Mutating a nanobody against a Myrtoideae ADP-ribosyl cyclase

The target is ADP-ribosyl cyclase/cyclic ADP-ribose hydrolase from Myrtoideae.

Target sequence: MDSGKSSEAGSSGAGGASSATDYEVFLSFRGLDTRQGFTDFLYHDMLDANIRVFLDKEELHVGKEIAGELPKAIEKSRIYVPIFSKGYASSVWCLRELAHMVECWKSKPSEKEIMPIFYDVGSDDVKLKSPLYVGALGEHEKKYGRERREKWEDALQSVSRIRGWELKSQGYVCFH

Starting nanobody sequence: EVQLVESGGGLVQAGGSLRLSCVASGISLRLAVMAWYRQPPGNERDWVATIFLVLTSYADSVKGRFTVSRDNAKNTLYLQMNSLEPEDTATYYCWDVFRDIWGQGTLVTVSS

Folding the sequences together gives this model.
């Protein structure tokens, strides 16, 4: 059984009357791709800047979902940062997070922002204009059905049209 | 009342350096997506640089010469401009991208 107590939420006394315990940033990422490199670097930079950030440990998703921690963290965060990597769409948990972030963003667009990071992928990959994510969605359809695959596909396409940061592992950075 | 106020512009010789400041009030720059734009005389505004947390991006024409940075304690955005050229002459603006708030601008004149 996963421990729901292993979630990391970075905060150092952030002041806000009605939202002092709310997260400012939610990081959504594929741990196998970026956890021990880019995501870890970004997370600690946010902590150093006193940003309340939720870093979801992928291996404990079931416990966090059962405890309601993951949906609450998404709902309380103001800025959503999906880090799209080559394997992002292979994780059903990443896709579930993304779909929920998009739902929250669409329901409160003046209060929520999505800042996508395209890490060694392009927006065309996320738009499903290349095969990179298409195969994974096809496999998910076989297991979870067409309705869920379409929901995840819609979330990917919605976010792929948002201005974000294109990064390569060798240091190239561009904001579109 | 949210305000962005640029300063640090002026007259500088080609090859010189200048640091622009953009002080924010009424908002925190900590989580803001901030940009520098410039408007050469008689031209449209051109993008110069963008910063979000540690992520920075620059126009090709200024890469290696300009550096954008932020001081969260002073709630101030900076643009360090080195190796200035006459083509850098413009009014420089800071911009809060998501709130769509612009500063008043600060004039930089680079003489040859």
């Amino acid at each position: 059984m996963d421990s729901g107590k292993s979630s990391e939420a970075g905060s150092s006394g952030a002041g806000g009357a009605s939202s002092a315990t709310d997260y400012e940033v939610f990081l959504s990422f594929r741990g196998l791709d970026t956890r021990q490199g880019f995501t870890d670097f970004l997370y600690h930079d946010m902590l150093d800047a006193n940003i309340r950030v939720f870093l979801d440990k992928e291996e404990l998703h079931v416990g966090k979902e059962i405890a309601g921690e993951l949906p609450k963290a998404i709902e309380k965060s103001r800025i959503y940062v999906p880090i799209f990597s080559k394997g992002y769409a292979s994780s059903v948990w990443c896709l579930r997070e993304l779909a929920h972030m998009v739902e929250c963003w669409k329901s409160k667009p003046s209060e929520k922002e999505i800042m996508p990071i395209f890490y060694d992928v392009g927006s065309d990959d996320v738009k499903l204009k290349s095969p990179l994510y298409v195969g994974a969605l096809g496999e998910h359809e076989k297991k979870y059905g067409r309705e869920r695959r379409e929901k995840w596909e819609d979330a990917l396409q919605s976010v792929s049209r948002i201005r974000g940061w294109e990064l390569k592992s060798q240091g190239y950075v561009c904001f579109h | 009342e949210v305000q962005l106020v640029e300063s640090g512009g002026g007259l500088v010789q080609a090859g010189g350096s200048l640091r622009l400041s953009c002080v924010a009030s009424g908002i925190s720059l900590r989580l803001a997506v901030m940009a520098w734009y410039r408007q050469p005389p008689g031209n449209e505004r051109d993008w110069v640089a963008t910063i979000f947390l540690v992520l920075t991006s620059y126009a090709d024409s200024v890469k290696g010469r300009f550096t954008v940075s932020r001081d969260n304690a002073k709630n101030t955005l900076y643009l360090q401009m080195n190796s200035l050229e006459p083509e850098d002459t413009a009014t420089y603006y800071c911009w809060d991208v998501f709130r769509d708030i612009w500063g008043q601008g600060t004039l930089v004149t680079v003489s040859s």

Every structure here, and every gain, loss or tie, is estimated by computation rather than measured.

The first candidate carries L55E in the nanobody's CDR2 (numbering runs sequentially along each chain). Predicted affinity decreases. L55 rests against target F38 and W165, whereas the glutamate variant cannot be placed reliably on the target. A charged group probably pays too much to shed its water beside these aromatic rings. The starting design remains the running best.

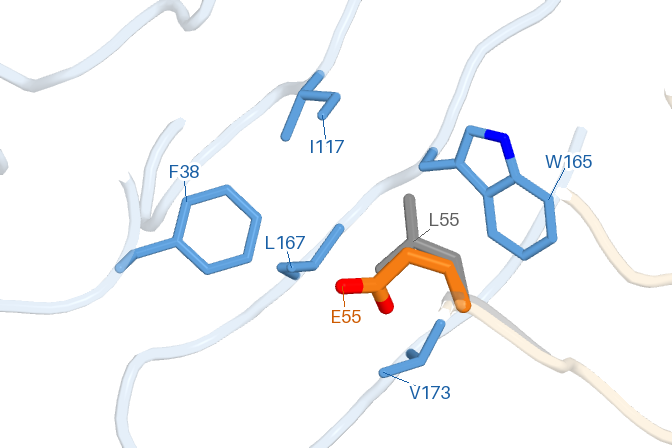
L55E laid onto the earlier pose near target F38 and W165, with the old side chain gray, the new one orange and target residues blue. In every panel, a dashed line is a polar contact in that particular model; the text follows the consensus of the predictions, so the two can differ.

L31H, in CDR1, ranks lower than the starting design. The leucine touches target E24, I51 and I79, and with histidine no dependable binding pose emerges. The two isoleucines likely prefer an aliphatic neighbor to a polar ring.

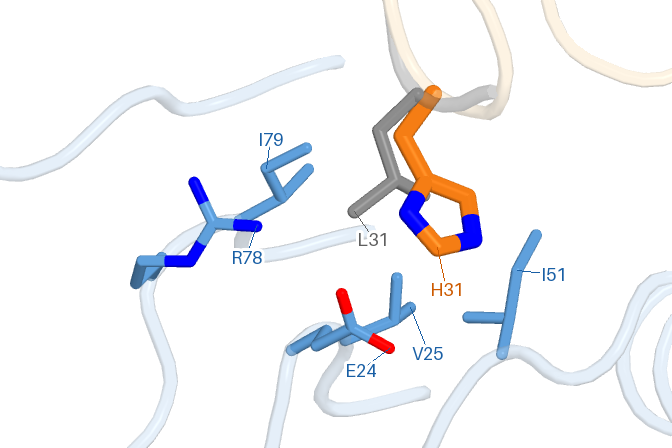
L31H laid onto the earlier pose, near target E24, I51 and I79.

With S57D in CDR2, predicted affinity increases. Like serine, aspartate touches target C174 and hydrogen-bonds to the backbone of target F175. It loses contact with target W165 in this model, and binder L55 loses target F38, so the contacts do not explain the gain. S57D is carried forward in the new running best.

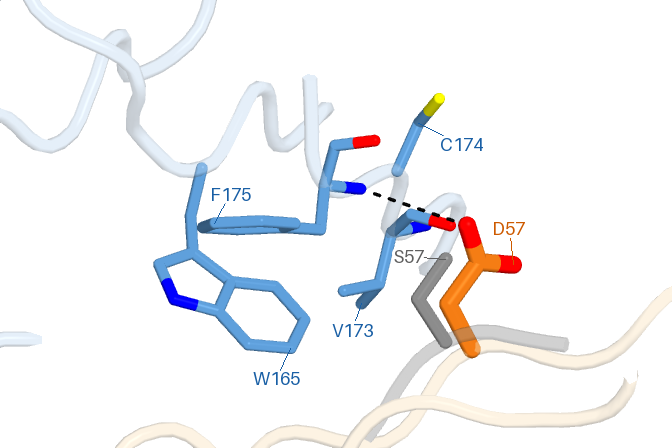
S57D beside target W165, C174 and F175.

The next candidate combines L55G and D57L, and ranks far lower. No trustworthy pose is found. Glycine removes the side chain that lay against target W165, while leucine puts a nonpolar group where aspartate bonded to the target backbone. Either could be costly, and their effects cannot be separated here.

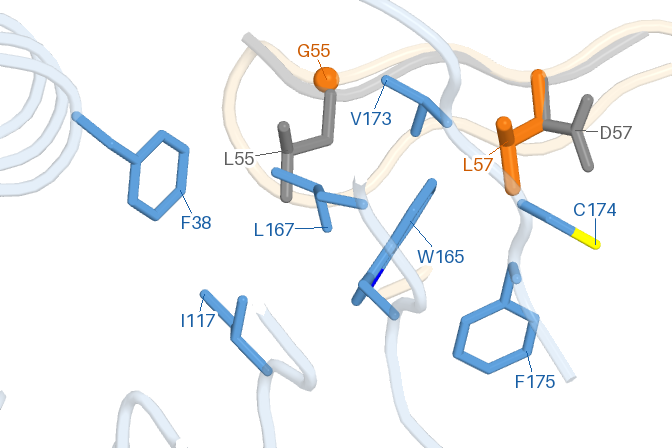
L55G and D57L laid onto the earlier pose, near target F38, W165, C174 and F175.

Predicted affinity decreases with F52L in CDR2. The phenylalanine sits against target M115 and W165, while the leucine variant's placement is uncertain. Since leucine is also hydrophobic, the result suggests that the ring's size or flat face matters.

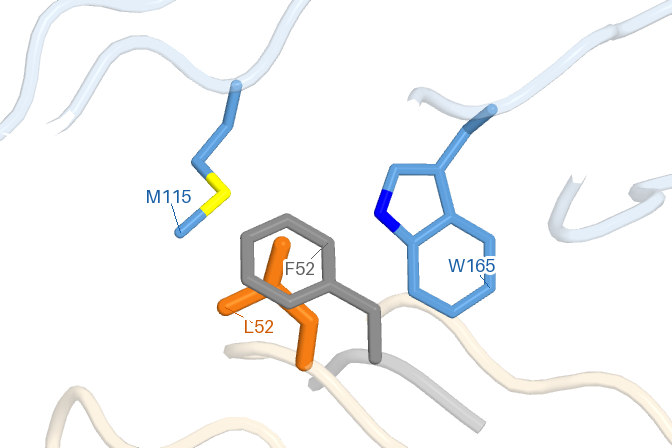
F52L beside target M115 and W165.

L31N ranks below the running best, where L31 contacts target E24, V25, I51 and I79. Asparagine yields no reliable model of the complex. It is close to leucine in size, so together with the histidine result this points to polarity as the likely problem on a mostly aliphatic patch.

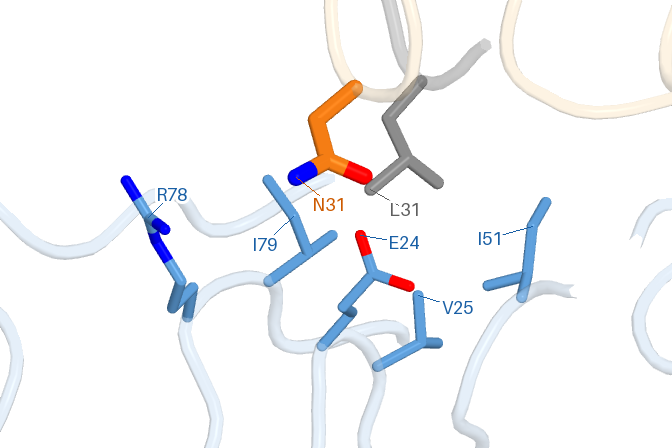
L31N among target E24, V25, I51 and I79.

Pairing T56I with D57E leaves predicted affinity about unchanged. Binder position 56 only grazes target W165 and V173 with either side chain. E57 keeps the contact with target C174 and the bond to the F175 backbone, and also reaches V173. Elsewhere, binder L53 gains target L42, and binder L55 gains target F38 and L167. Extra contacts need not mean a better design, and neither mutation is kept.

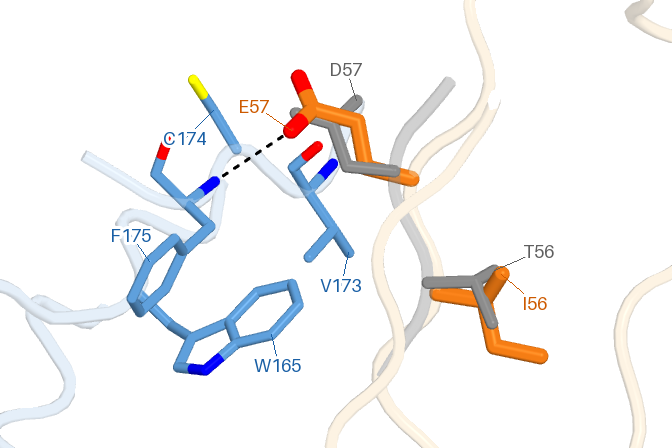
T56I and D57E beside target W165, V173, C174 and F175.

R30K in CDR1 and F98W in CDR3 together give a large increase in predicted affinity. Lysine preserves arginine's salt bridge to target E24 and hydrogen bond to the N50 backbone, trading the bond to the A49 backbone for contact with I51. Where F98 touched only target M115 in the running best, W98 spans I79, E113 and M115. Binder L55 also picks up target F38 and L167. The larger ring plausibly fills this surface better, but neither mutation is tested alone. Both join S57D in the running best.

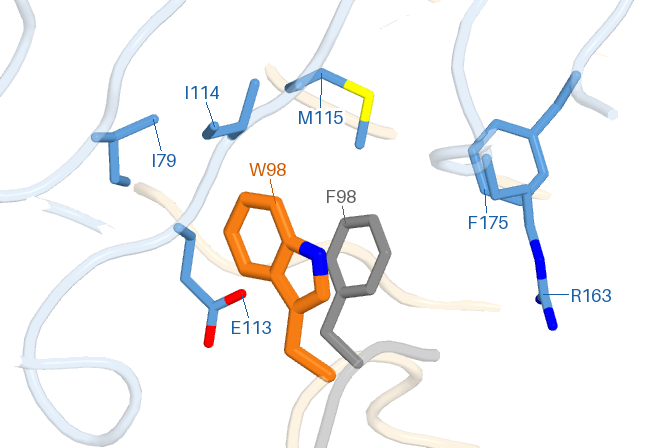
F98W beside target I79, E113 and M115.

A candidate with T56L and W98K ranks lower. Position 56 stays at the fringe of the interface, while lysine gives up tryptophan's packing and merely brushes target E113. Binder L53 gains target V25 and I51 as binder L31 loses them, and binder L55 loses target F38. Removing the ring is a likely cause, though T56L may contribute. A nearby opposite charge does not guarantee a salt bridge.

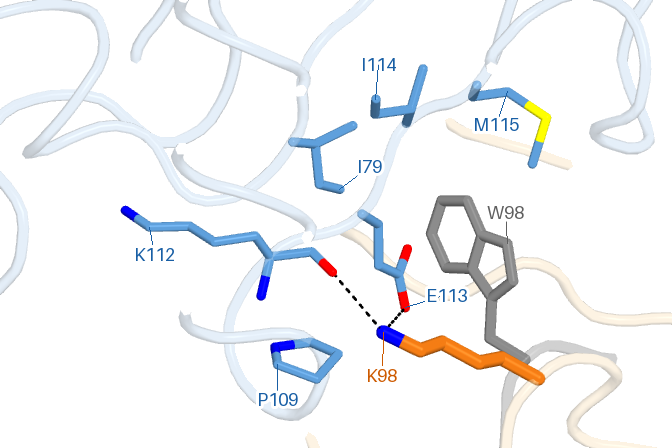
W98K near target I79, K112, E113 and M115.

D57H decreases predicted affinity. In the running best, D57 touches target W165 and C174 and bonds to the F175 backbone. Histidine retains all of this and adds packing against target V173 and F175, but binder L31 loses target V25 and binder L55 loses target L167. The position may favor a negative charge over added bulk.

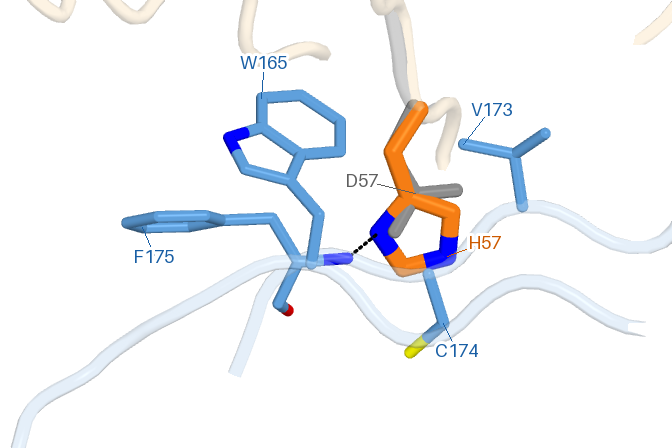
D57H beside target W165, V173, C174 and F175.

With V54E in CDR2, predicted affinity decreases sharply. Valine lies against F41 and D45 on a target helix. Glutamate keeps only the D45 contact, and binder L55 loses target F38. Placing an acid next to an acid while giving up hydrophobic packing probably accounts for the drop.

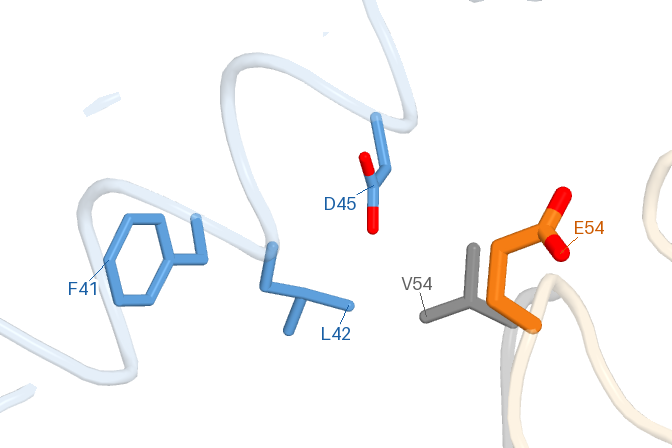
V54E beside target F41, L42 and D45.

D57S restores the starting residue and ranks lower. Serine now only skims target W165, without aspartate's contact with C174 or bond to the F175 backbone. Binder L31 and L55 also lose target V25 and L167, respectively. Aspartate thus outranks serine in two different backgrounds, which makes the preference more credible.

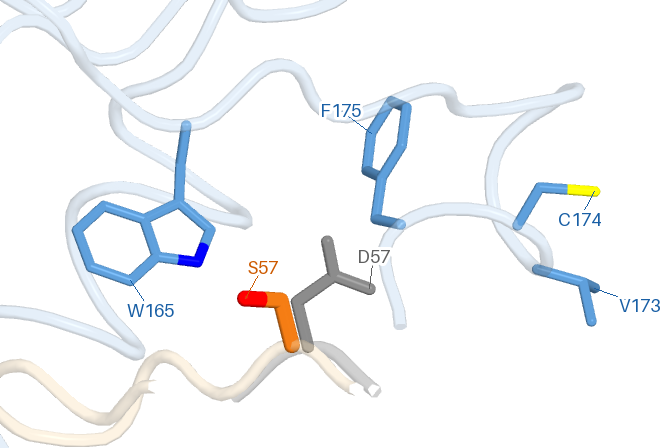
D57S near target W165, C174 and F175.

The W98H candidate ranks lower than the running best. Histidine touches and hydrogen-bonds to target E113, but no longer covers I79 and M115. Binder L31 loses target V25, and binder L55 loses target F38 and L167. A polar bond apparently cannot replace tryptophan's broad hydrophobic contact.

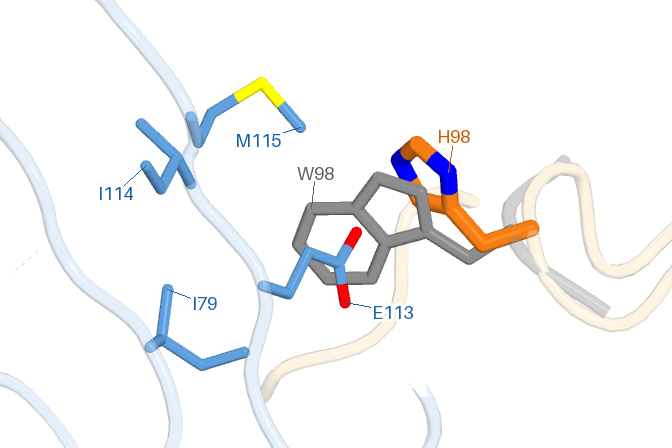
W98H near target I79, E113 and M115.

T56P brings a decrease in predicted affinity. Threonine has only glancing contact with target W165 and V173, and proline with W165 alone, yet changes appear across the interface. Binder F52 gains target I79 and binder N72 bonds to the target A49 backbone, while binder K30 comes near the like-charged target R52. Binder L31 and L55 lose target V25 and L167, respectively. Proline may constrain CDR2 and shift how the nanobody sits.

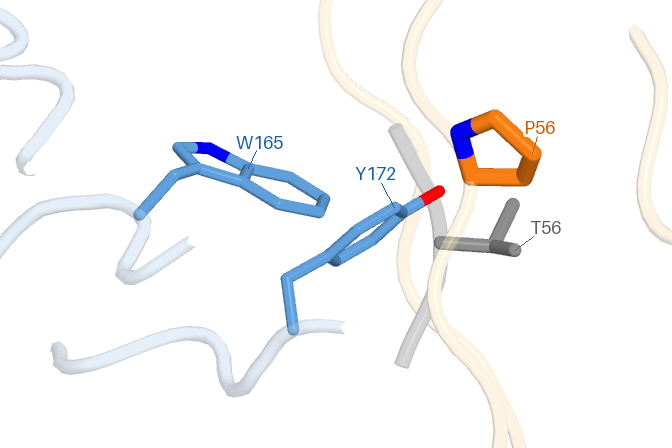
T56P near target W165 and Y172.

Combining F52I with L55G gives a candidate that ranks far lower. In the running best, F52 contacts target M115 and W165, and L55 contacts target F38, I117, W165 and L167. The variant has no convincing pose, probably because both mutations strip packing from around target W165.

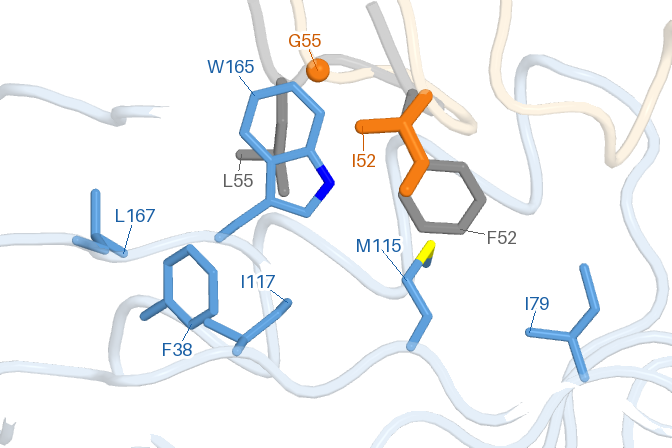
F52I and L55G near target F38, M115, I117, W165 and L167.

V97Y, in CDR3, increases predicted affinity. Valine hardly reaches target R163, whereas tyrosine lies against M115, R163 and F175. The larger side chain seems to fill unused space next to the existing interface. V97Y joins the running best.

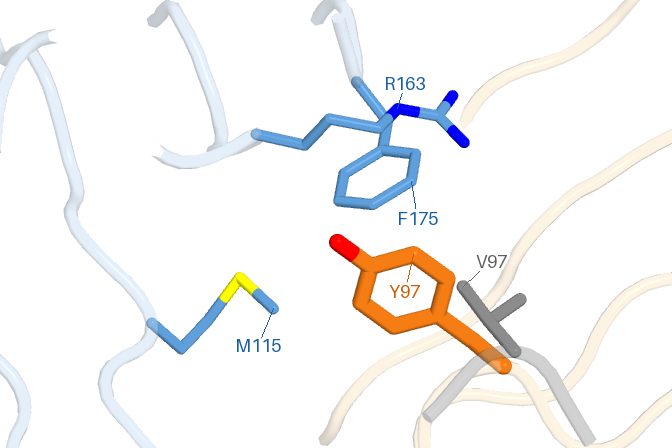
V97Y beside target M115, R163 and F175.

Y97L ranks about level with the running best. Of tyrosine's partners, leucine keeps only target F175, and binder W98 loses a hydrogen bond it had to target E113. The thinner contacts do not explain the tie, though reaching target F175 may be enough. Tyrosine stays.

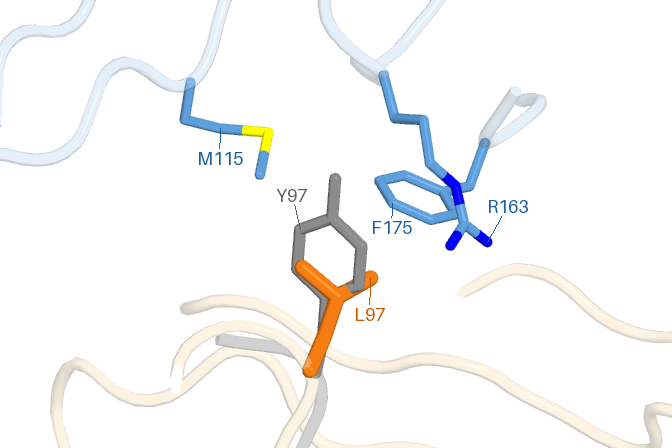
Y97L beside target M115, R163 and F175.

The best design overall carries R30K, S57D, V97Y and F98W. It ranks far higher than the starting nanobody, and its interface is predicted with confidence.

Final sequence: EVQLVESGGGLVQAGGSLRLSCVASGISLKLAVMAWYRQPPGNERDWVATIFLVLTDYADSVKGRFTVSRDNAKNTLYLQMNSLEPEDTATYYCWDYWRDIWGQGTLVTVSS

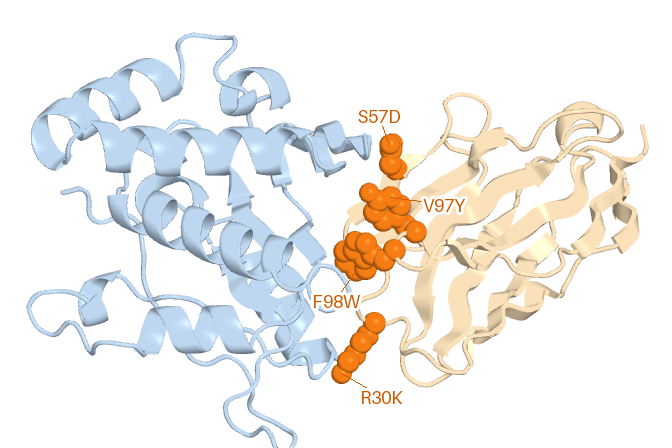
The final complex, with the target pale blue, the nanobody pale orange and the side chains from R30K, S57D, V97Y and F98W as orange spheres.

Against this target, the predictions favor a largely hydrophobic binder face with a few polar anchors. They favor leucine at binder position 31 against target I51 and I79, phenylalanine at 52 and leucine at 55 around target W165, and a nonpolar valine at 54 beside target F41 and D45. In CDR3, they favor tryptophan at 98 across target I79, E113 and M115, and a side chain at 97 that reaches target F175, either tyrosine or leucine. The anchors are a positive residue at binder position 30, paired with target E24, and an acidic residue at 57, bonded to the target F175 backbone.

The predictions argue against polar residues at binder position 31, glutamate at 54 or 55, losing the ring at 52, proline at 56, serine or histidine at 57, and smaller polar or charged residues at 98. Glycine at 55 is tried only alongside other mutations, but both of those candidates show large decreases in predicted affinity.